Target, nitrilotriacetate monooxygenase component B from Actinomycetes: MSRALAPPSPGALRACMSRFTTGVTVVTYAGEDGPRGATMNSFTSVSADPALVLVSVARRARCHDQLIDSSFCVNILGAEQEPLARLFAGAQGATEPRWATAARVPRLTNPLAWVECEPWQAYDGGDHTLLVGRVTDLGHRDGDALTYAWSRFGTAAESTDGIEHLI

Starting design, a 71-residue minibinder: MRMTMDDLQEAIRRGEFTREELKELARQFLRDNYGDDAADDLSDEEIEEFLEIFERDPVAAHLEFFGQSDV

Modelled complex:
Amino acid sequence: MSRALAPPSPGALRACMSRFTTGVTVVTYAGEDGPRGATMNSFTSVSADPALVLVSVARRARCHDQLIDSSFCVNILGAEQEPLARLFAGAQGATEPRWATAARVPRLTNPLAWVECEPWQAYDGGDHTLLVGRVTDLGHRDGDALTYAWSRFGTAAESTDGIEHLI
Amino acid sequence: MRMTMDDLQEAIRRGEFTREELKELARQFLRDNYGDDAADDLSDEEIEEFLEIFERDPVAAHLEFFGQSDV
Repeated sequence: MSRALAPPSPGALRACMSRFTTGVTVVTYAGEDGPRGATMNSFTSVSADPALVLVSVARRARCHDQLIDSSFCVNILGAEQEPLARLFAGAQGATEPRWATAARVPRLTNPLAWVECEPWQAYDGGDHTLLVGRVTDLGHRDGDALTYAWSRFGTAAESTDGIEHLI
Repeated sequence: MRMTMDDLQEAIRRGEFTREELKELARQFLRDNYGDDAADDLSDEEIEEFLEIFERDPVAAHLEFFGQSDV
């Protein structure tokens, strides 16, 4: 048997990917019974013009069939918002999430950044759908980011570097 | 009856189950929350890995294996 042709195992891929630091998001949308959300770290930018972003959504996830046809918001979480990440992941939480009252798409009240989207296209990604959204509105605040690497949550400090001191 | 994240955590915490029994409970948890194919597509080694991460942090187990969690 040729070893050069054997595909890597799913476990080997996960080990490699665990070393790749990501942010953490909650993707929110209008469900049949009100606002819904799912915690994801499978988010990336796609294009500046048109403004496009992508989330990779497991086909077997509860959110999949409703999300792929919905306008949605990607809520990028700050370091202090790990409890929100856990709440939308199904962990027991002490309080309900708070929803922005004037948003066109369900959106959380205080994410580090947020990106509201209309569906652009959905692509076959194997056991996932690659959901591309066209950005219709966005915002951000200062703060440290919630991260995920090594199968663990972490933080990334907001950079302030010394360039302005030299200018 | 849908097995929740809290149900699997409680089963682990009680210490009443063998490791093989806990792996079967983990498969049932995945069936209930991600469907039969998701549970059946994972090898015994992958279920053991999921359970090891889950014991430390249930949310991390979902992110590691699925890139998301919405159970």

The site on the target spans strands, loops and helices. It offers hydrophobic side chains (M40, Y148, F153), backbone groups available for hydrogen bonding (T39, N41, A58) and several arginines (R14, R60, R62, R86, R152). All structures and binding effects described here come from computation rather than measurement. Each variant is made from, and compared with, the working design, which is the best one so far and initially the starting design.

## Variant 1: R56Q, D57Y, L63I

With R56Q, D57Y and L63I, the design ranks lower. In the working design, binder R56 hydrogen-bonds to the target S151 backbone, D57 pairs with target R86, and L63 rests against target T39, M40, Y148 and F153. Losing the salt bridge or reshaping the hydrophobic contact may be responsible, but the variant cannot be placed reliably on the target.

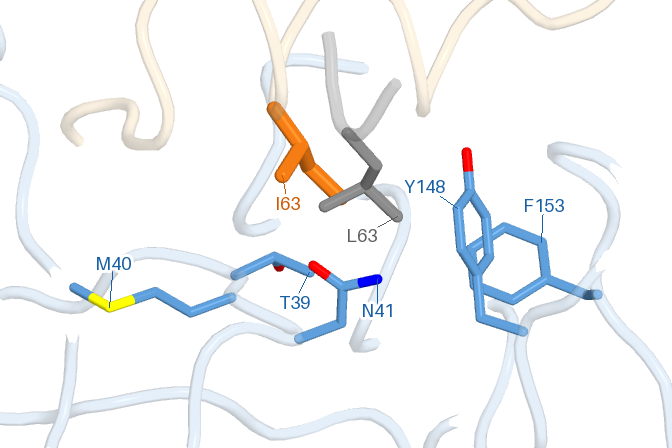
L63I beside target T39, M40, Y148 and F153, with the old side chain gray, the new one orange and target residues blue. Only one of the repeated predictions is pictured each time, with dashes for its possible hydrogen bonds; the description keeps to bonds found in a majority of the models.

## Variant 2: Y34L, E46R, D57N

Y34L, E46R and D57N together reduce predicted binding. Binder Y34 only grazes the target, whereas E46 and D57 form salt bridges with target R14 and R86. The new contacts are uncertain, although removing two acids and adding a positive charge plausibly suits these arginines poorly.

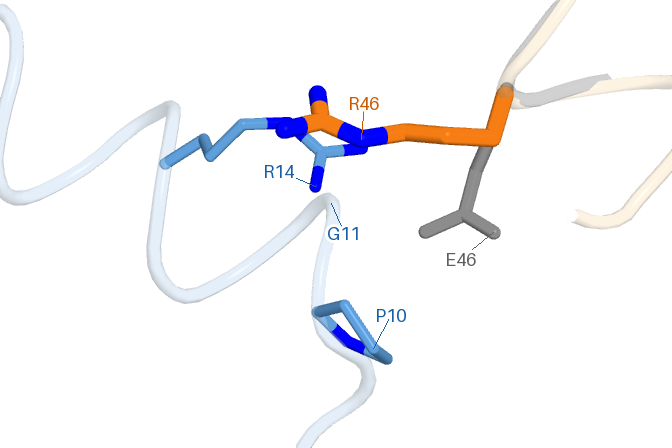
E46R near target P10, G11 and R14, with the variant superimposed on the earlier pose.

## Variant 3: G67S, S69L

The variant carrying G67S and S69L is expected to be a weaker binder. Binder G67 and S69 tie the C-terminal loop to target N41 and T39 through main-chain hydrogen bonds. Larger side chains might disturb this close approach, but no dependable pose emerges, and neither replacement can be singled out.

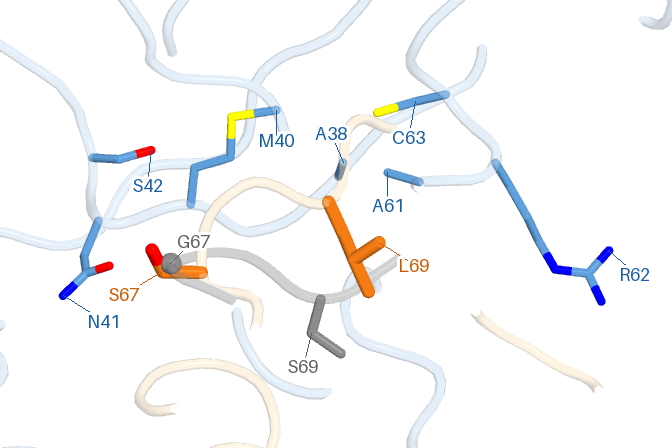
S69L and G67S overlaid on the earlier pose, among target A38, M40, N41 and S42.

## Variant 4: L63W, E64S, S69V

Predicted binding is essentially unchanged by L63W, E64S and S69V. Binder W63 keeps the leucine's partners, reaches target N41 and A89, and hydrogen-bonds to the target T39 backbone. Binder S64 still bonds to target Y148 and S151, but V69 loses the serine's hold on target T39 and A89. Gains and losses may cancel, and the variant is not kept.

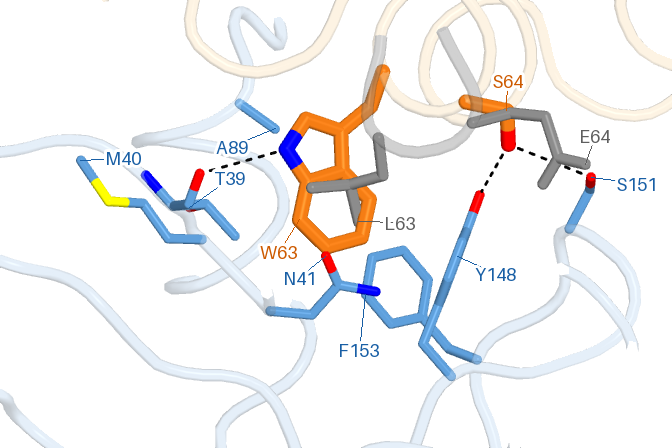
L63W and E64S with target T39, M40, Y148, S151 and F153.

## Variant 5: E46H, L63Y, F66I

Combining E46H, L63Y and F66I gives a design that ranks lower. The replacements remove the acid facing target R14, add a hydroxyl to the hydrophobic contact at binder position 63, and put a β-branched residue where the binder backbone bonds to target H128. Any of these could matter, and the modelled complex is too uncertain to distinguish them.

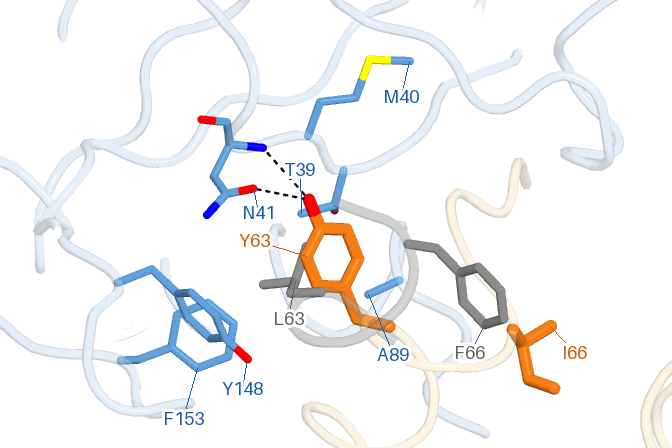
L63Y and F66I, shown with target T39, M40, Y148 and F153.

## Variant 6: D41W, F65Q

With D41W and F65Q, the design is predicted to bind more weakly. Binder D41 has no persistent partner in the working design, while F65 lies against target R14. Aromatic rings pack well against arginine, so losing this one is a possible cause, though the variant's position is unresolved.

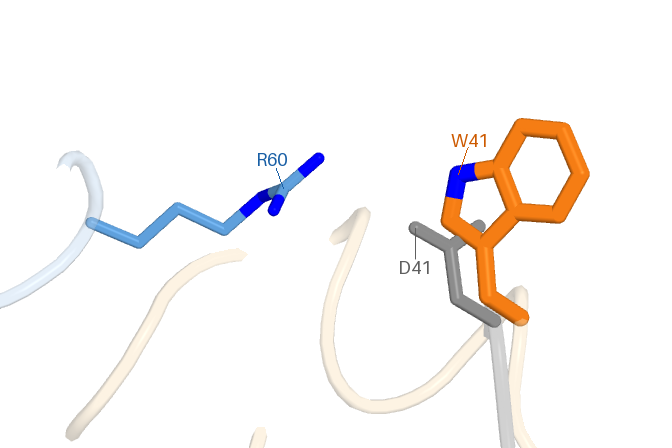
D41W near target R60, with the variant laid onto the earlier pose.

## Variant 7: D70A

D70A alone ranks about level with the working design. Binder D70 touches target A38 and C63 and bonds to the latter's backbone, whereas alanine only brushes target L13 and H128. Other contacts shift, including loss of the salt bridge from binder E46 to target R14. The aspartate appears dispensable, but it stays.

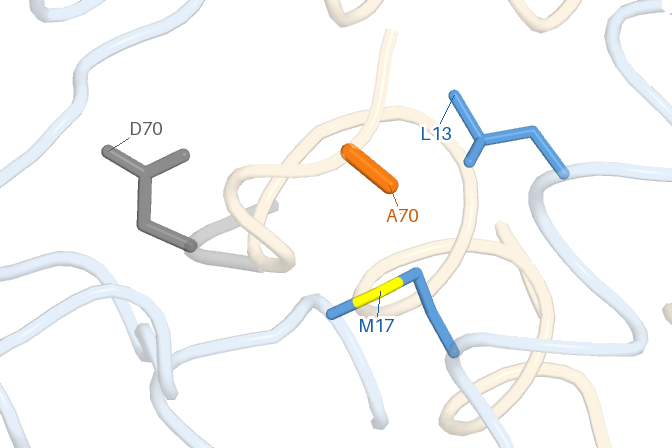
D70A with target L13 and M17, the old binder superimposed on the new pose.

## Variant 8: Y34R, E46R, F65I

Predicted binding is reduced by Y34R, E46R and F65I. Two partners of target R14, binder E46 and F65, change at once, and binder position 34 brings a positive charge near target R60. Repulsion is a reasonable inference, although there is no trustworthy pose to confirm it.

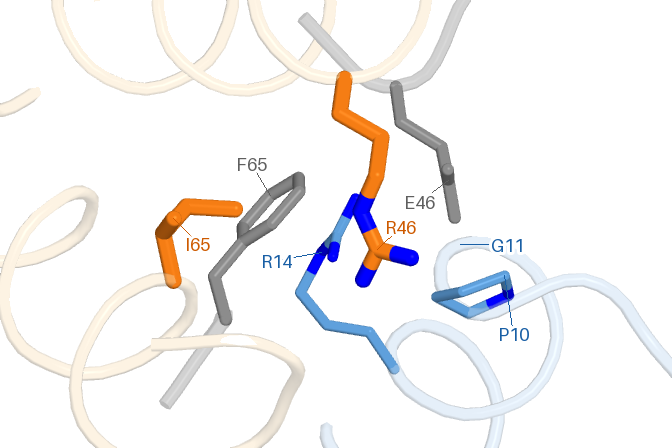
E46R and F65I beside target P10, G11 and R14.

## Variant 9: E46N, V59I

E46N with V59I is expected to make a weaker binder. Asparagine cannot reproduce the salt bridge to target R14, and isoleucine adds bulk where binder V59 already meets target R86, A89 and F153. Either could contribute, and the new contacts cannot be assigned.

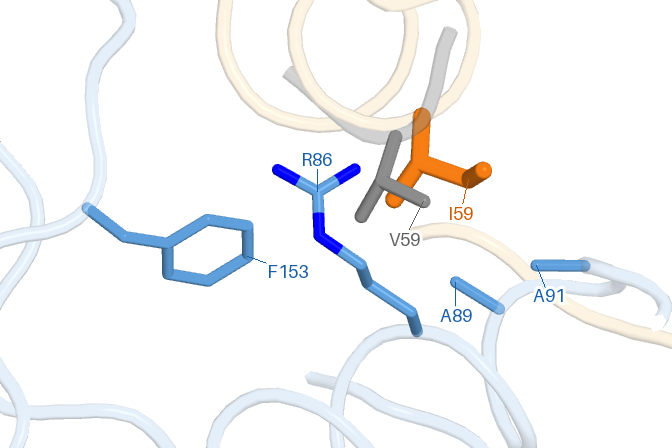
V59I among target R86, A89, A91 and F153.

## Variant 10: E49I, A60V

E49I and A60V leave predicted binding much as it was. Binder V60 trades a backbone hydrogen bond to target Y148 for packing against target Y148, S151 and F153. Target R14 loses its salt bridges to binder E49 and E46 but gains one with E64, which may compensate. Neither replacement is carried forward.

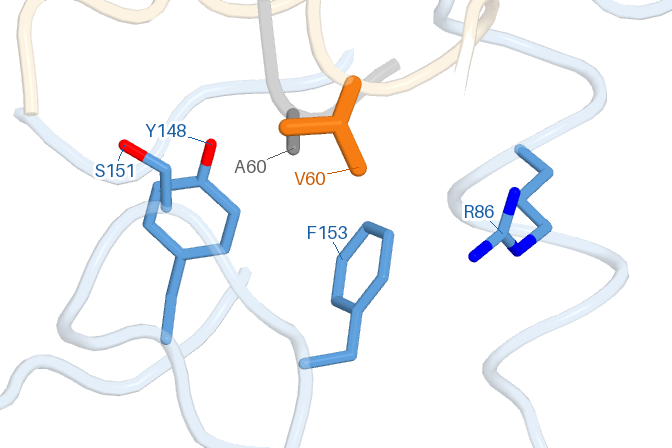
A60V with target R86, Y148, S151 and F153.

## Variant 11: M5F, Y34D, Q68F

The design with M5F, Y34D and Q68F ranks about the same. Binder F5 covers target G90 and A91 as methionine does, and position 34 remains peripheral. Binder F68 gives up the glutamine's contacts with target M40 and A58 and leans on target R62 instead. The working design is retained.

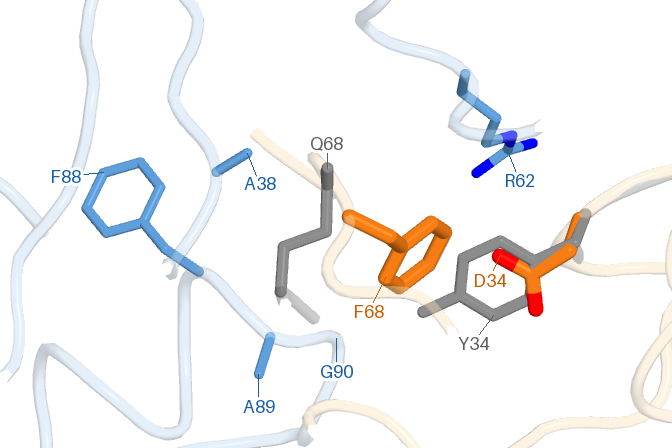
Q68F and Y34D with target A38, R62 and F88, the old binder overlaid on the new pose.

## Variant 12: H62Q

H62Q makes no appreciable difference to predicted binding. Binder H62 has no stable target contact, and glutamine only just reaches target A89. The position appears to contribute little, and histidine remains.

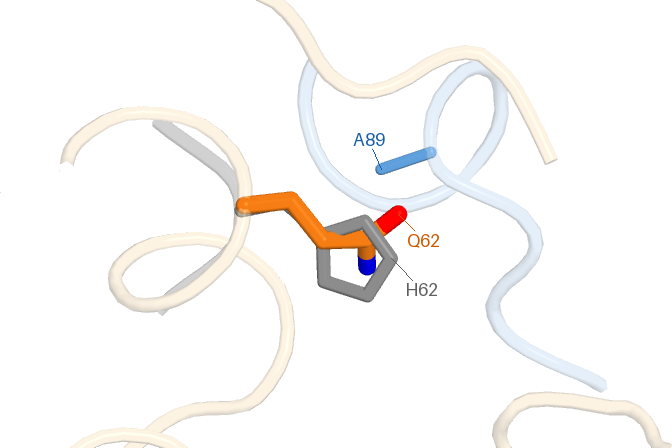
H62Q next to target A89.

## Variant 13: A60G

After A60G, the design is predicted to bind about as tightly as before. Binder residue 60 bonds to target Y148 through its backbone, as either alanine or glycine. The methyl group seems unimportant, and the replacement is not adopted.

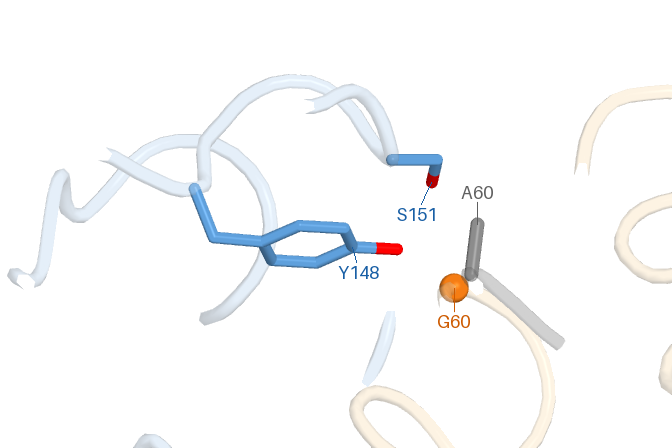
A60G beside target Y148 and S151.

## Variant 14: G67K

G67K improves predicted binding. Binder K67 preserves the main-chain hydrogen bond with target N41 and packs against target S42, to which glycine offers a backbone hydrogen bond instead. The added packing, perhaps from lysine's long aliphatic stem, may explain the gain. Glycine is evidently not required here, so a simple lack of room at position 67 is unlikely to explain variant 3. G67K enters the working design.

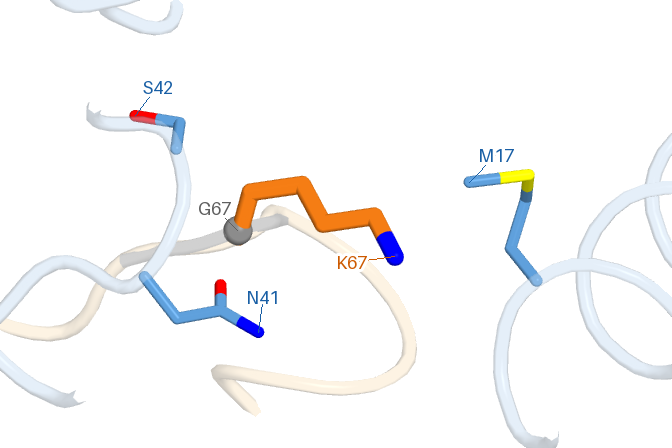
G67K with target M17, N41 and S42.

## Variant 15: G35K, S69A

Adding G35K and S69A gives a design predicted to bind far more tightly. Binder G35 scarcely reaches target R60. Lysine lies against that arginine, hydrogen-bonds to the backbones of target R59 and R60, and forms a salt bridge with target D65. Neighbouring binder Y34 also settles against target R60 and A61.

Binder A69 loses the serine's hydrogen bond to target A89 but keeps the packing there and the main-chain bond with target T39. The contacts suggest that anchoring the loop around binder K35 matters most, although the replacements are not tested separately. Both are carried forward.

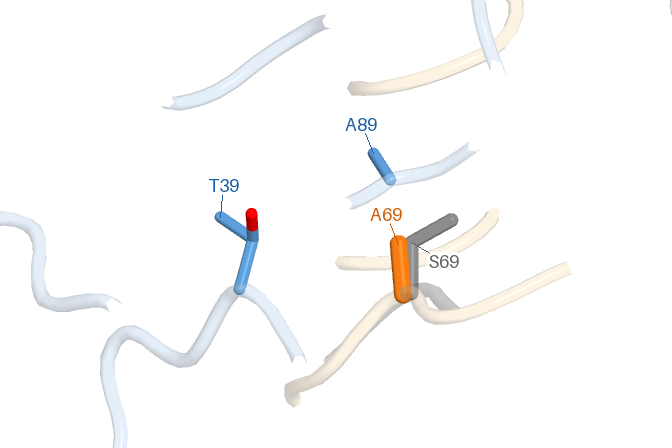
S69A with target T39 and A89.

## Variant 16: D41V, L42F, E64A

With D41V, L42F and E64A, the design ranks higher. Binder D41 by now forms a salt bridge with target R60, and valine keeps only the packing against it. Position 42 makes no lasting target contact before or after. Binder A64 exchanges the glutamate's contacts with target Y148 and S151 for a backbone bond to Y148.

These local changes do not readily explain the gain. New packing elsewhere, of binder I53 on target S151 and binder F66 on target A58, may contribute. All three replacements are kept.

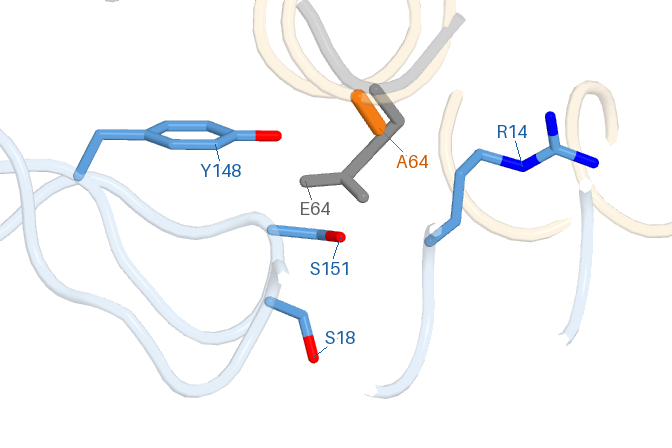
E64A among target R14, S18, Y148 and S151.

## Final design

Variant 16 is the best design overall: MRMTMDDLQEAIRRGEFTREELKELARQFLRDNYKDDAADVFSDEEIEEFLEIFERDPVAAHLAFFKQADV

It carries G35K, D41V, L42F, E64A, G67K and S69A, ranks far higher than the starting design, and has a confidently predicted interface.

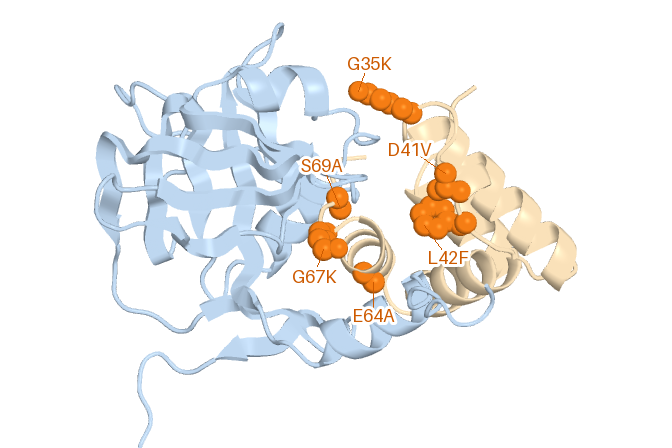
The final complex, with the target pale blue, the binder pale orange and side chains that differ from the start as orange spheres.

## What the target wants from a binder

The predictions favor a helix that sets hydrophobic side chains, binder V59 and L63, against the patch formed by target M40, A89, Y148 and F153. The following loop bonds through its backbone to target N41 and T39. Lysine at binder position 67 is the only individually demonstrated gain in predicted binding. A small residue at 69 preserves the main-chain bond, which is lost in the valine variant. The models also favor a second anchor at target R59, R60 and D65, made by binder K35 with packing from Y34 and V41.

Binder acids at 46 and 57 and an aromatic ring at 65 complement target R14 and R86 and are best retained. Every variant replacing them ranks lower, though always with other changes, and the E46 salt bridge can lapse without evident cost. With the same caution about combined replacements, the predictions disfavor arginine at 46, isoleucine at 59, isoleucine or tyrosine at 63, and leucine at 69. Binder positions 49, 60, 62, 64 and 70 appear more permissive.